Mutating a minibinder against a YopX protein domain

The target is a YopX protein domain-containing protein from a marine sediment metagenome.

Target sequence: MRSETDSQSTESVAVMRPYRGLPIDDKDFIYGWYFERAGAAYIIPITDKYHTPASFVLTFVQVIPETVGQQTGLKDKNKKEGYVGDIIAFNVIKAFGTDIRYKGEVYFCEKRLAYCVKGLPAWDMLIKHNVINIEIIGTIHDKE

Starting minibinder sequence: MRRVKVFKLDPETREQVQKILEKVSNIDKKEELYLEKVKDDEEAKRFLADAKKNRKKFFDEIFDIIIKKQ

Modelled complex:
């Protein structure tokens, strides 16, 4: 159902919390549906445009499997969407208004079924902490 | 095989693929609800594992449909 005022195509299927990955031989992430087949990882881009009236084009981009990460659903202070594999900086509010700024890698914890940050104390679940001033400062895939 | 695979779909194949993608979207939507509600629940863990398996199955179906039409 088209409930928006936008004049976008109605042929696209909505992607909830897309995946990202680095294409083989490319330095920029692509975003979309993710699947694996025969030992290879693929992303189908969510930005496909259906401007050819006679046919639908479906694109599979092979990506480096180790770079694949799903959107967490949590935005940083600059409104950037977060992904597994991001390195974030953030504050945890403690008693008496004192806060400490932490830095760490975002991952999905299968034990907790939650997005977490490596190296935090027992409350390392990203969504469930009193976490403010989240800033995405890079990814574990960056070269420094 | 090339790192980018581009498939041109006729209208019938497009409709088949879109129906399957809608099933994937429904799995993703249901998964979202489970992640919001559930903590350390074995039922939720089983659902998430099943969702991953079914998502793969649906994309395998898409790929197989497209390859057969080449």
């Amino acid at each position: 159902m088209r409930s928006e005022t936008d004049s976008q195509s109605t042929e696209s299927v909505a992607v909830m919390r897309p995946y990202r990955g680095l294409p083989i031989d490319d330095k920029d992430f692509i975003y979309g549906w993710y699947f694996e087949r025969a030992g290879a990882a693929y992303i189908i881009p969510i930005t496909d445009k259906y401007h050819t009236p006679a046919s639908f084009v479906l694109t599979f981009v092979q990506v480096i499997p180790e770079t694949v990460g799903q959107q967490t659903g949590l935005k940083d202070k600059n409104k950037k969407e977060g992904y597994v594999g991001d390195i974030i900086a953030f504050n945890v509010i403690k008693a008496f208004g004192t806060d400490i700024r932490y830095k760490g890698e975002v991952y999905f914890c299968e034990k907790r079924l939650a997005y977490c940050v490596k190296g935090l104390p027992a409350w390392d679940m990203l969504i469930k902490h009193n976490v403010i001033n989240i800033e995405i400062i890079g990814t574990i895939h960056d070269k420094e | 095989m090339r790192r980018v695979k581009v498939f041109k779909l006729d209208p019938e194949t497009r409709e088949q693929v879109q129906k399957i993608l809608e099933k994937v979207s429904n799995i993703d939507k249901k998964e979202e609800l489970y992640l919001e509600k559930v903590k350390d629940d074995e039922e939720a863990k089983r659902f998430l594992a099943d969702a991953k398996k079914n998502r793969k199955k649906f994309f395998d179906e898409i790929f197989d449909i497209i390859i057969k039409k080449q």

All structures and binding effects described here are computed, and none is measured.

The first candidate carries Lys45Glu, in the binder's second helix, where the lysine rests against target Leu113. Owing to this mutation, the complex is predicted to weaken. The glutamate finds no lasting partner, and binder Leu48 also lets go of Leu113. Lysine's longer hydrocarbon stem probably covers that leucine better. The starting design remains the incumbent.

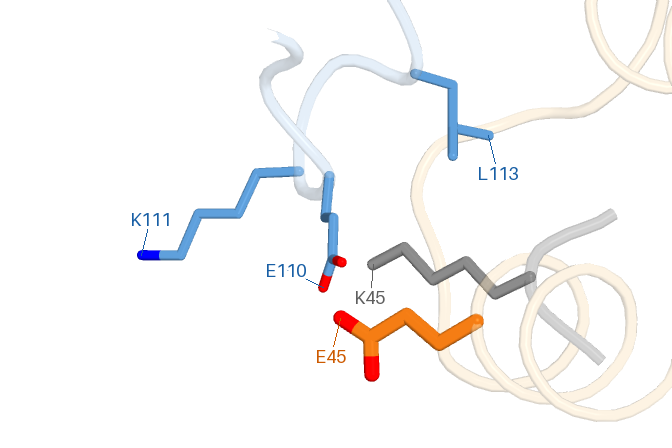
Lys45Glu near target Glu110, Lys111 and Leu113, with the old side chain gray, the new one orange and target residues blue. In every panel, a dashed line is a polar contact in that particular model; the discussion ignores those that don't recur across predictions.

Glu32Leu, in the first helix, replaces a glutamate that touches target Met16 and forms a salt bridge with target Arg17. The way I see it, this is a predicted gain for binding. The leucine lies against Arg17, suggesting that nonpolar contact with the arginine is worth more here than a charge pair. This candidate becomes the incumbent.

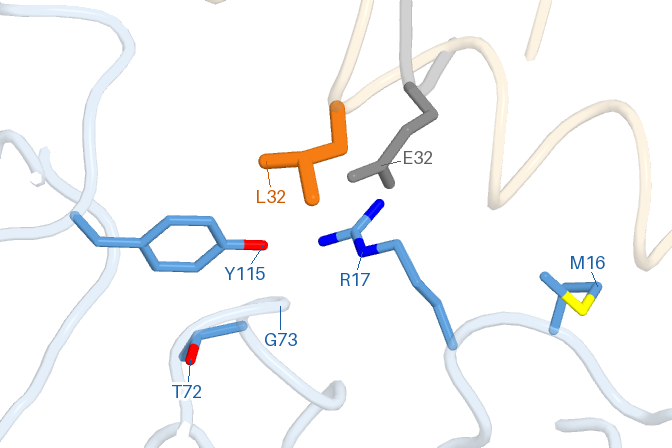
Glu32Leu with target Met16, Arg17, Thr72, Gly73 and Tyr115.

Next come Phe7Val and Leu35Ile together. In the binder's strand, Phe7 makes a backbone hydrogen bond with target Leu58 and leans on target Phe60, while Leu35, in the first helix, meets target Phe108. Swapped into the incumbent, the pair impairs predicted binding. Val7 keeps the backbone bond but loses Phe60, and Ile35 touches both Phe108 and target Tyr115. The lost aromatic contact is a plausible cause, though the mutations are not separated. Neither is kept.

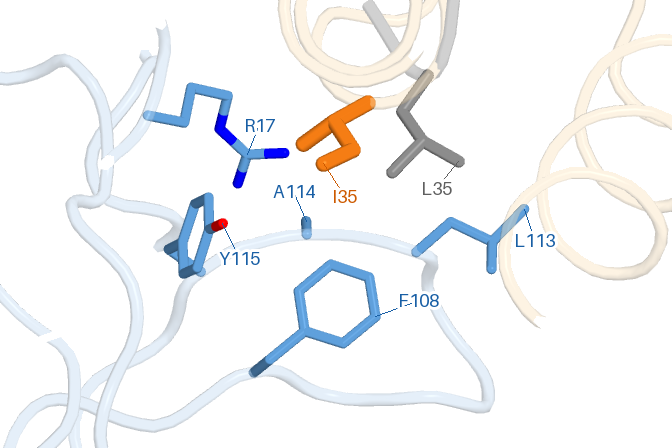
Leu35Ile with target Phe108, Leu113 and Tyr115.

Asp28Glu lengthens a first-helix residue whose backbone hydrogen-bonds to target Arg17. All told, the variant is predicted to bind more weakly, and it is dropped. The glutamate lies against target Met16 and Arg17 and hydrogen-bonds to the target's Met16 backbone and Trp33, but the original bond is gone. The extra length may spoil the helix's fit in a way these contacts cannot repay.

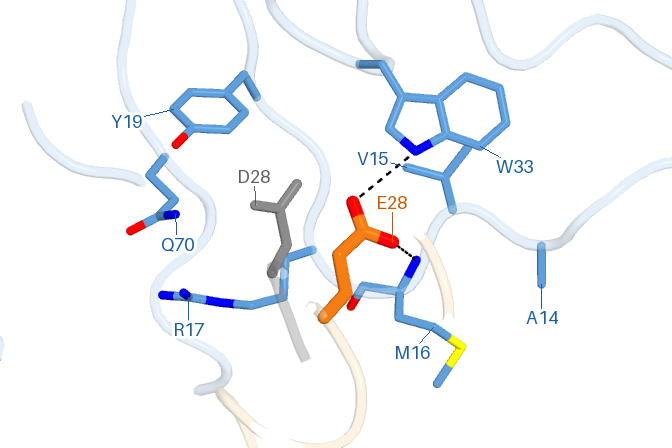
Asp28Glu with target Met16, Arg17, Trp33 and Gln70.

Val17Lys puts a charge in the first helix, where the valine sits against target Leu58. For predicted binding, this is very harmful. No reliable bound arrangement emerges, likely because a long, charged side chain fits badly into a nonpolar contact. Val17 stays.

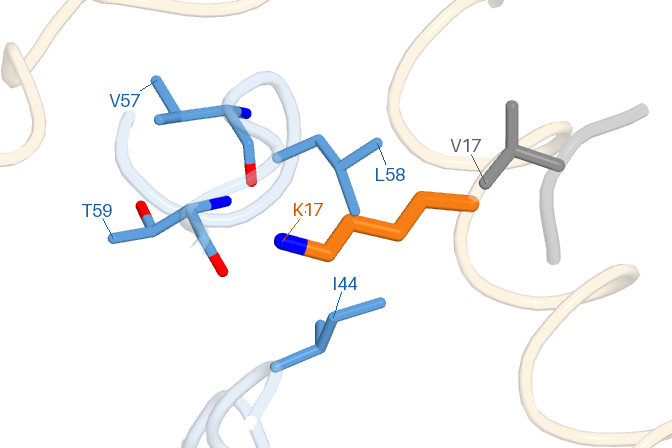
Val17Lys, laid onto the earlier design's pose, with target Ile44, Val57, Leu58 and Thr59.

The following candidate combines Val6Met and Glu31Arg. Strand residue Val6 contacts target Val57, and Glu31, in the first helix, only grazes target Arg17 and Gln70. Owing to these mutations, the modelled complex weakens. Met6 still meets Val57, while Arg31 brushes target Tyr19, Gln70 and Phe108. Losing a strand-favoring valine or bringing positive charge near Arg17 could be responsible, but the contacts do not settle it. The incumbent stands.

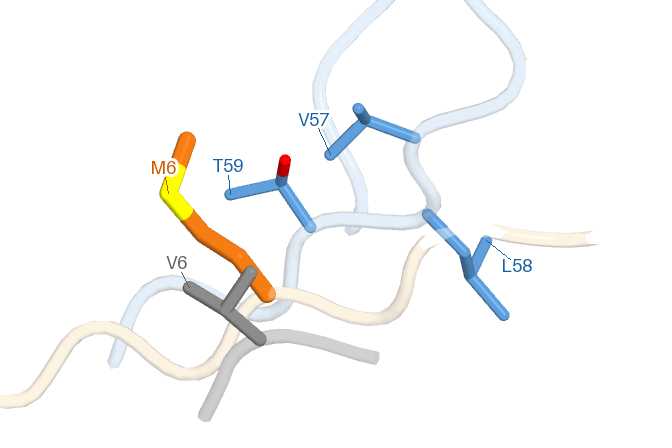
Val6Met with target Val57, Leu58 and Thr59.

Phe7Val returns, now with Leu9Met in the loop after the strand. Phe7 contacts target Leu58 and Phe60 as before, and Leu9 touches Leu58 and shares a backbone hydrogen bond with target Phe56. I read the pair as a loss for predicted binding and it goes no further. Met9 retains the leucine's contacts and adds packing on Phe56, but Val7 again misses Phe60. That recurring loss points toward the phenylalanine's importance without isolating it.

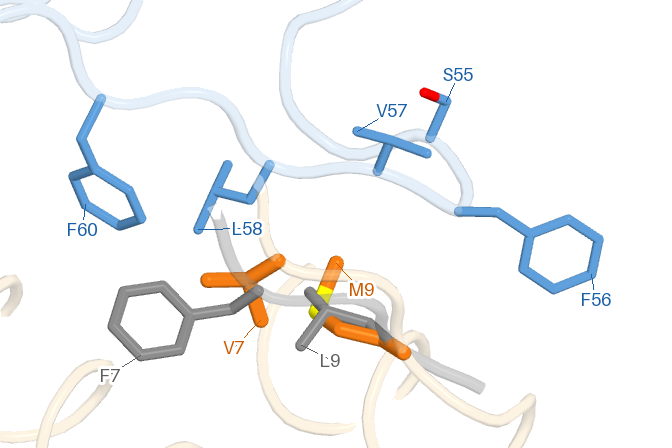
Phe7Val and Leu9Met with target Phe56, Leu58 and Phe60.

Asp28Pro revisits the first-helix position whose backbone bonds to target Arg17. Placed in the incumbent, the mutation severely impairs predicted binding, leaving no trustworthy model of the complex. Proline cannot donate a helical hydrogen bond and probably distorts this stretch. Asp28 stays.

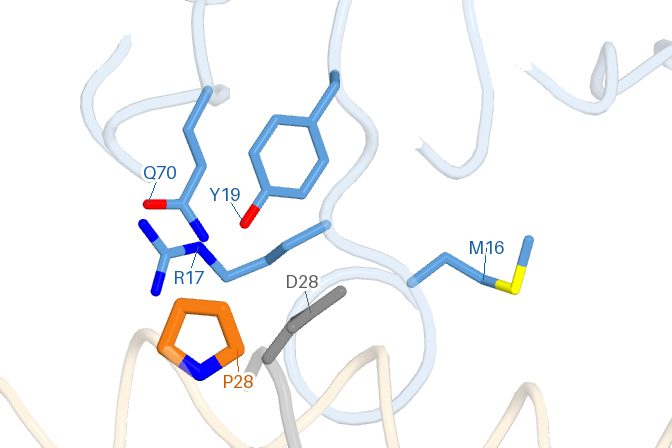
Asp28Pro with target Met16, Arg17, Tyr19 and Gln70.

Glu36Leu and Leu48Met alter the first and second helices, respectively. Glu36 has no persistent target partner, and Leu48 only skims target Leu113. All told, this variant is expected to bind much more weakly, and it is set aside. The binder shifts, with Leu36 grazing target Arg37 and Met48 holding nothing steadily. Binder Phe7 loses target Phe60, and binder Phe63 loses target Phe35. Those losses may explain the drop, but why such peripheral mutations move the binder is unclear.

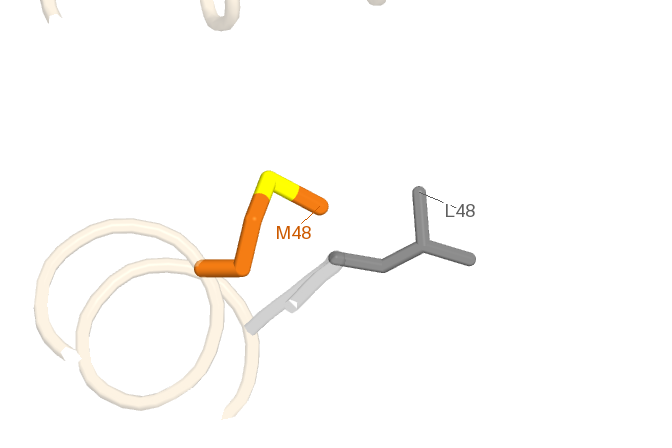
Leu48Met, with the old binder laid onto the new pose and no target residue close enough to draw.

Val24Tyr and Lys29Tyr both fall in the first helix, where Val24 meets target Trp33 and Lys29 meets target Met16. For binding, the combination is predicted to be very harmful, and no dependable pose is found. One or both rings may be too bulky for this face of the helix. The incumbent is unchanged.

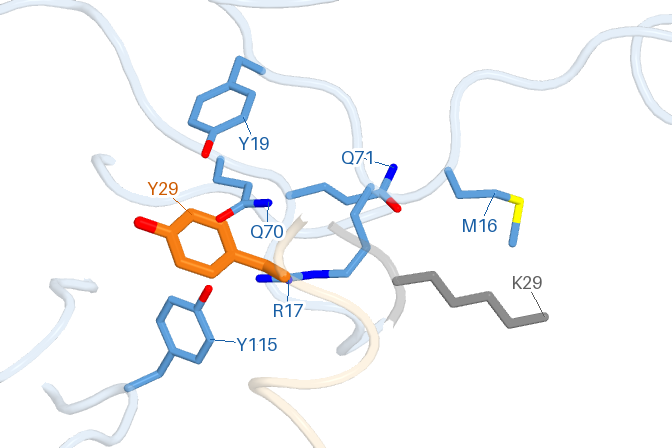
Lys29Tyr, laid onto the earlier design's pose, with target Met16, Arg17, Tyr19 and Gln70.

Asp28Trp and Lys29Ile replace the same helix's contacts with target Arg17 and Met16, respectively. Owing to the pair, the computed complex weakens greatly. Trp28 spreads across target Met16, Arg17, Tyr19 and Trp33, while Ile29 hardly reaches target Val15. The binder moves, bringing its Leu48 against target Phe108. The large ring may force this displacement, although the isoleucine could contribute. Both are discarded.

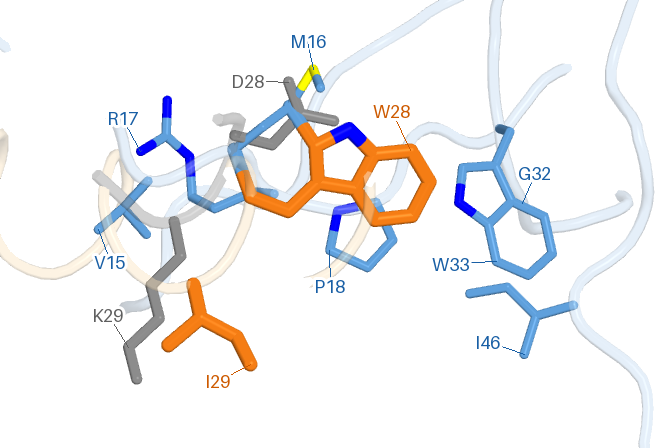
Asp28Trp and Lys29Ile with target Val15, Met16, Arg17 and Trp33.

Val4Trp enlarges a strand residue that lightly touches target Thr59, Phe60 and Val61. As I see it, this is a predicted loss for binding. The tryptophan settles against Thr59 and Val61, and binder Ser25 and Asp28 gain hydrogen bonds to the target's backbone, but binder Val24 parts from target Trp33. Losing that distant nonpolar contact may outweigh the gains. Val4 is retained.

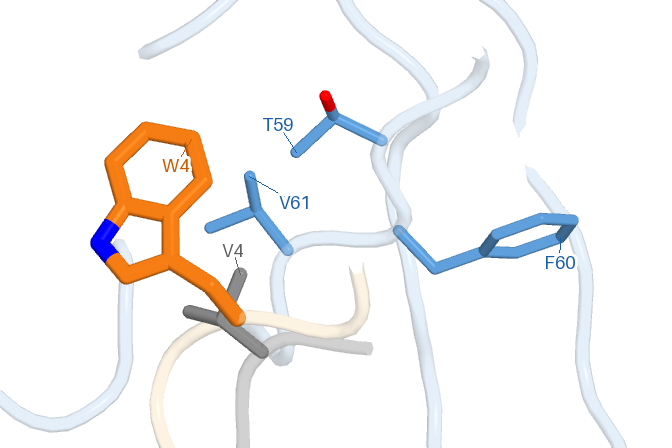
Val4Trp with target Thr59, Phe60 and Val61.

Glu22Asp arrives with Val38Lys. Glu22, in the first helix, touches target Val13, while Val38, in the loop between the helices, has no regular partner. Swapped into the incumbent, the pair boosts predicted binding. Asp22 gives up its contact, and Lys38 reaches target Leu113. Elsewhere, binder Phe7 gains target Leu58, binder Leu21 gains target Ile44, and binder Arg14 hydrogen-bonds to the backbone of target Val57. The lysine's stem may help by covering Leu113, but credit cannot be divided. Both join Leu32 in the new incumbent.

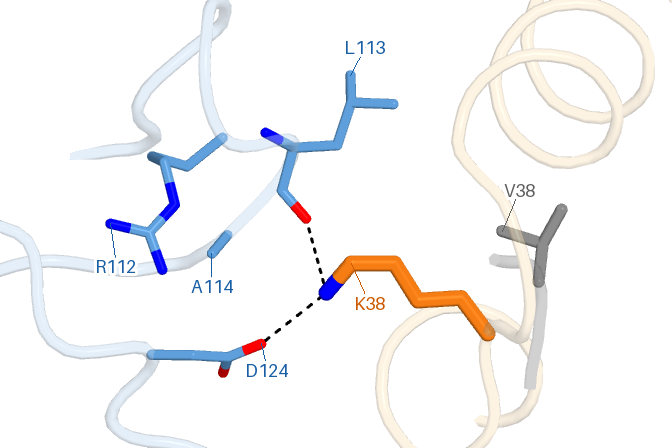
Val38Lys with target Arg112, Leu113, Ala114 and Asp124.

Glu31Thr changes a first-helix glutamate that, in this incumbent, forms a salt bridge with target Arg17. All told, the variant is predicted to bind about as well. Threonine hydrogen-bonds to the same arginine, so a neutral polar partner seems sufficient. The incumbent keeps Glu31.

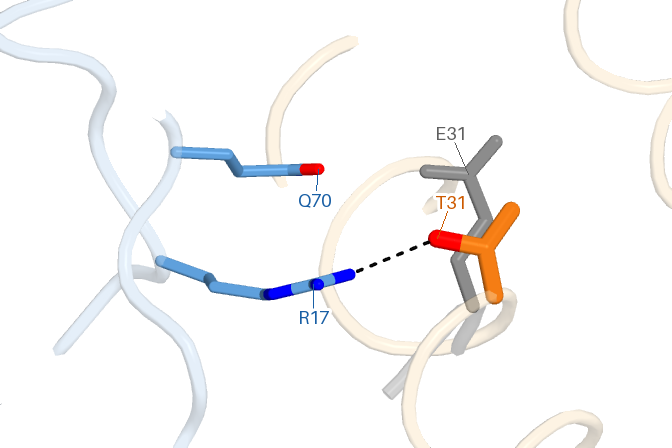
Glu31Thr with target Arg17 and Gln70.

Ile66Val trims a residue near the end of the second helix that nestles against target Leu58 and Phe60. For predicted binding, this is very harmful, and Ile66 stays. Valine scarcely reaches either partner. Binder Leu9 gains target Phe56, and binder Phe59 gains target Trp33 and Ile44, but binder Phe7, Pro11 and Arg14 lose their holds on target Leu58, Phe56 and Val57, respectively. Removing a single carbon apparently unsettles the fit along this target strand.

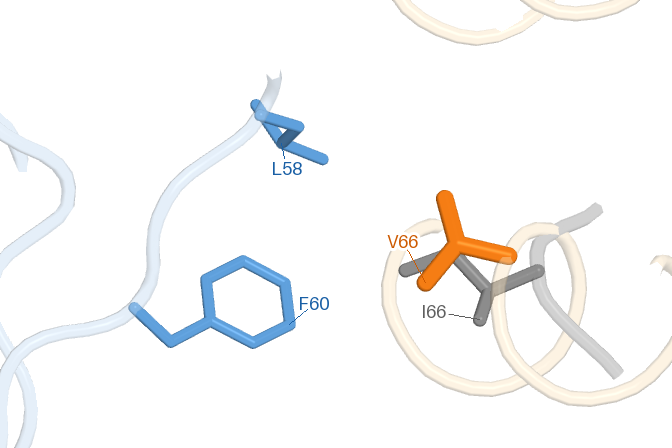
Ile66Val with target Leu58 and Phe60.

Asp28Ser puts a smaller residue at the first-helix position bonded through its backbone to target Arg17. With this mutation, the modelled complex holds about as well as before. Serine preserves that bond and adds one to target Gln70. Binder Ser25 gains target Met16, while binder Leu32 loses target Thr72 and binder Arg55 loses target Tyr19 and Tyr34. Set beside glutamate, proline and tryptophan, this suggests the position suits a short, polar, helix-compatible residue. The incumbent keeps Asp28.

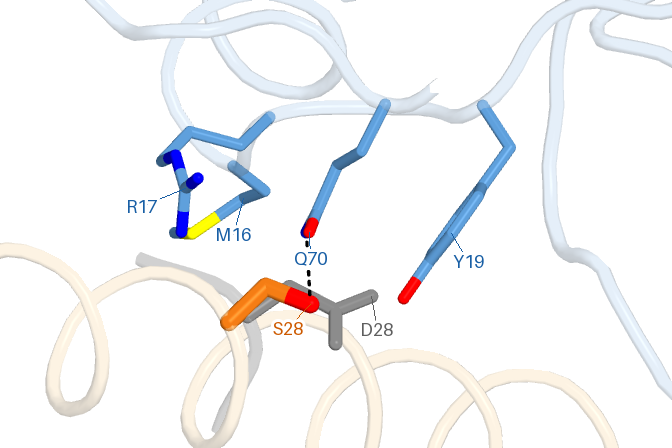
Asp28Ser with target Met16, Arg17, Tyr19 and Gln70.

The best design overall carries Glu22Asp, Glu32Leu and Val38Lys. It is predicted to bind far better than the starting design, with a confidently modelled interface.

Final sequence: MRRVKVFKLDPETREQVQKILDKVSNIDKKELLYLEKKKDDEEAKRFLADAKKNRKKFFDEIFDIIIKKQ

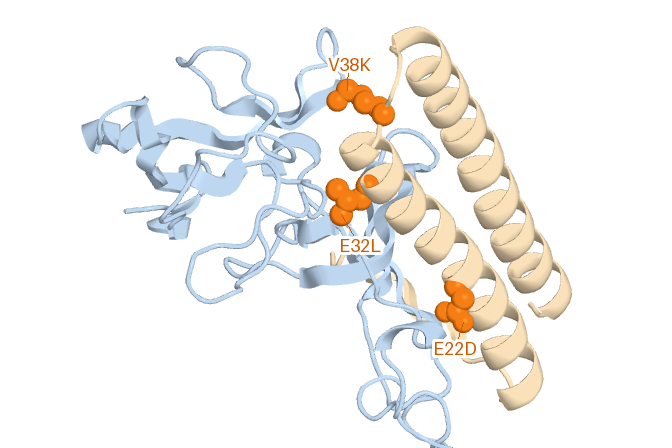
The whole final complex, with the target pale blue, the binder pale orange and side chains that differ from the start as orange spheres.

The predictions favor a binder whose Arg3, Lys5, Phe7 and Leu9 pair through their backbones with the target from Gln62 to Phe56. Around target Leu58 and Phe60, they favor closely fitted nonpolar side chains, notably binder Val17 and Ile66 and probably the ring of Phe7. Binder Leu21 and Val24 cover target Trp33, and binder Phe59 and Phe63 cover target Phe35, although these are not tested singly.

Near target Arg17, the preferred binder residues are a short polar one at 28, glutamate or threonine at 31, and leucine at 32. Binder Leu35 rests on target Phe108 and Tyr115, and long side chains such as the lysines at binder positions 38 and 45 appear to suit target Leu113.

The predictions argue against charge at binder position 17, shortening 66, glutamate at 45, tryptophan at 4, and proline or a longer side chain at 28. Aromatic bulk at 24 and 29 is suspect as a pair. Added contacts alone are a poor guide, since several candidates gain them while losing predicted binding.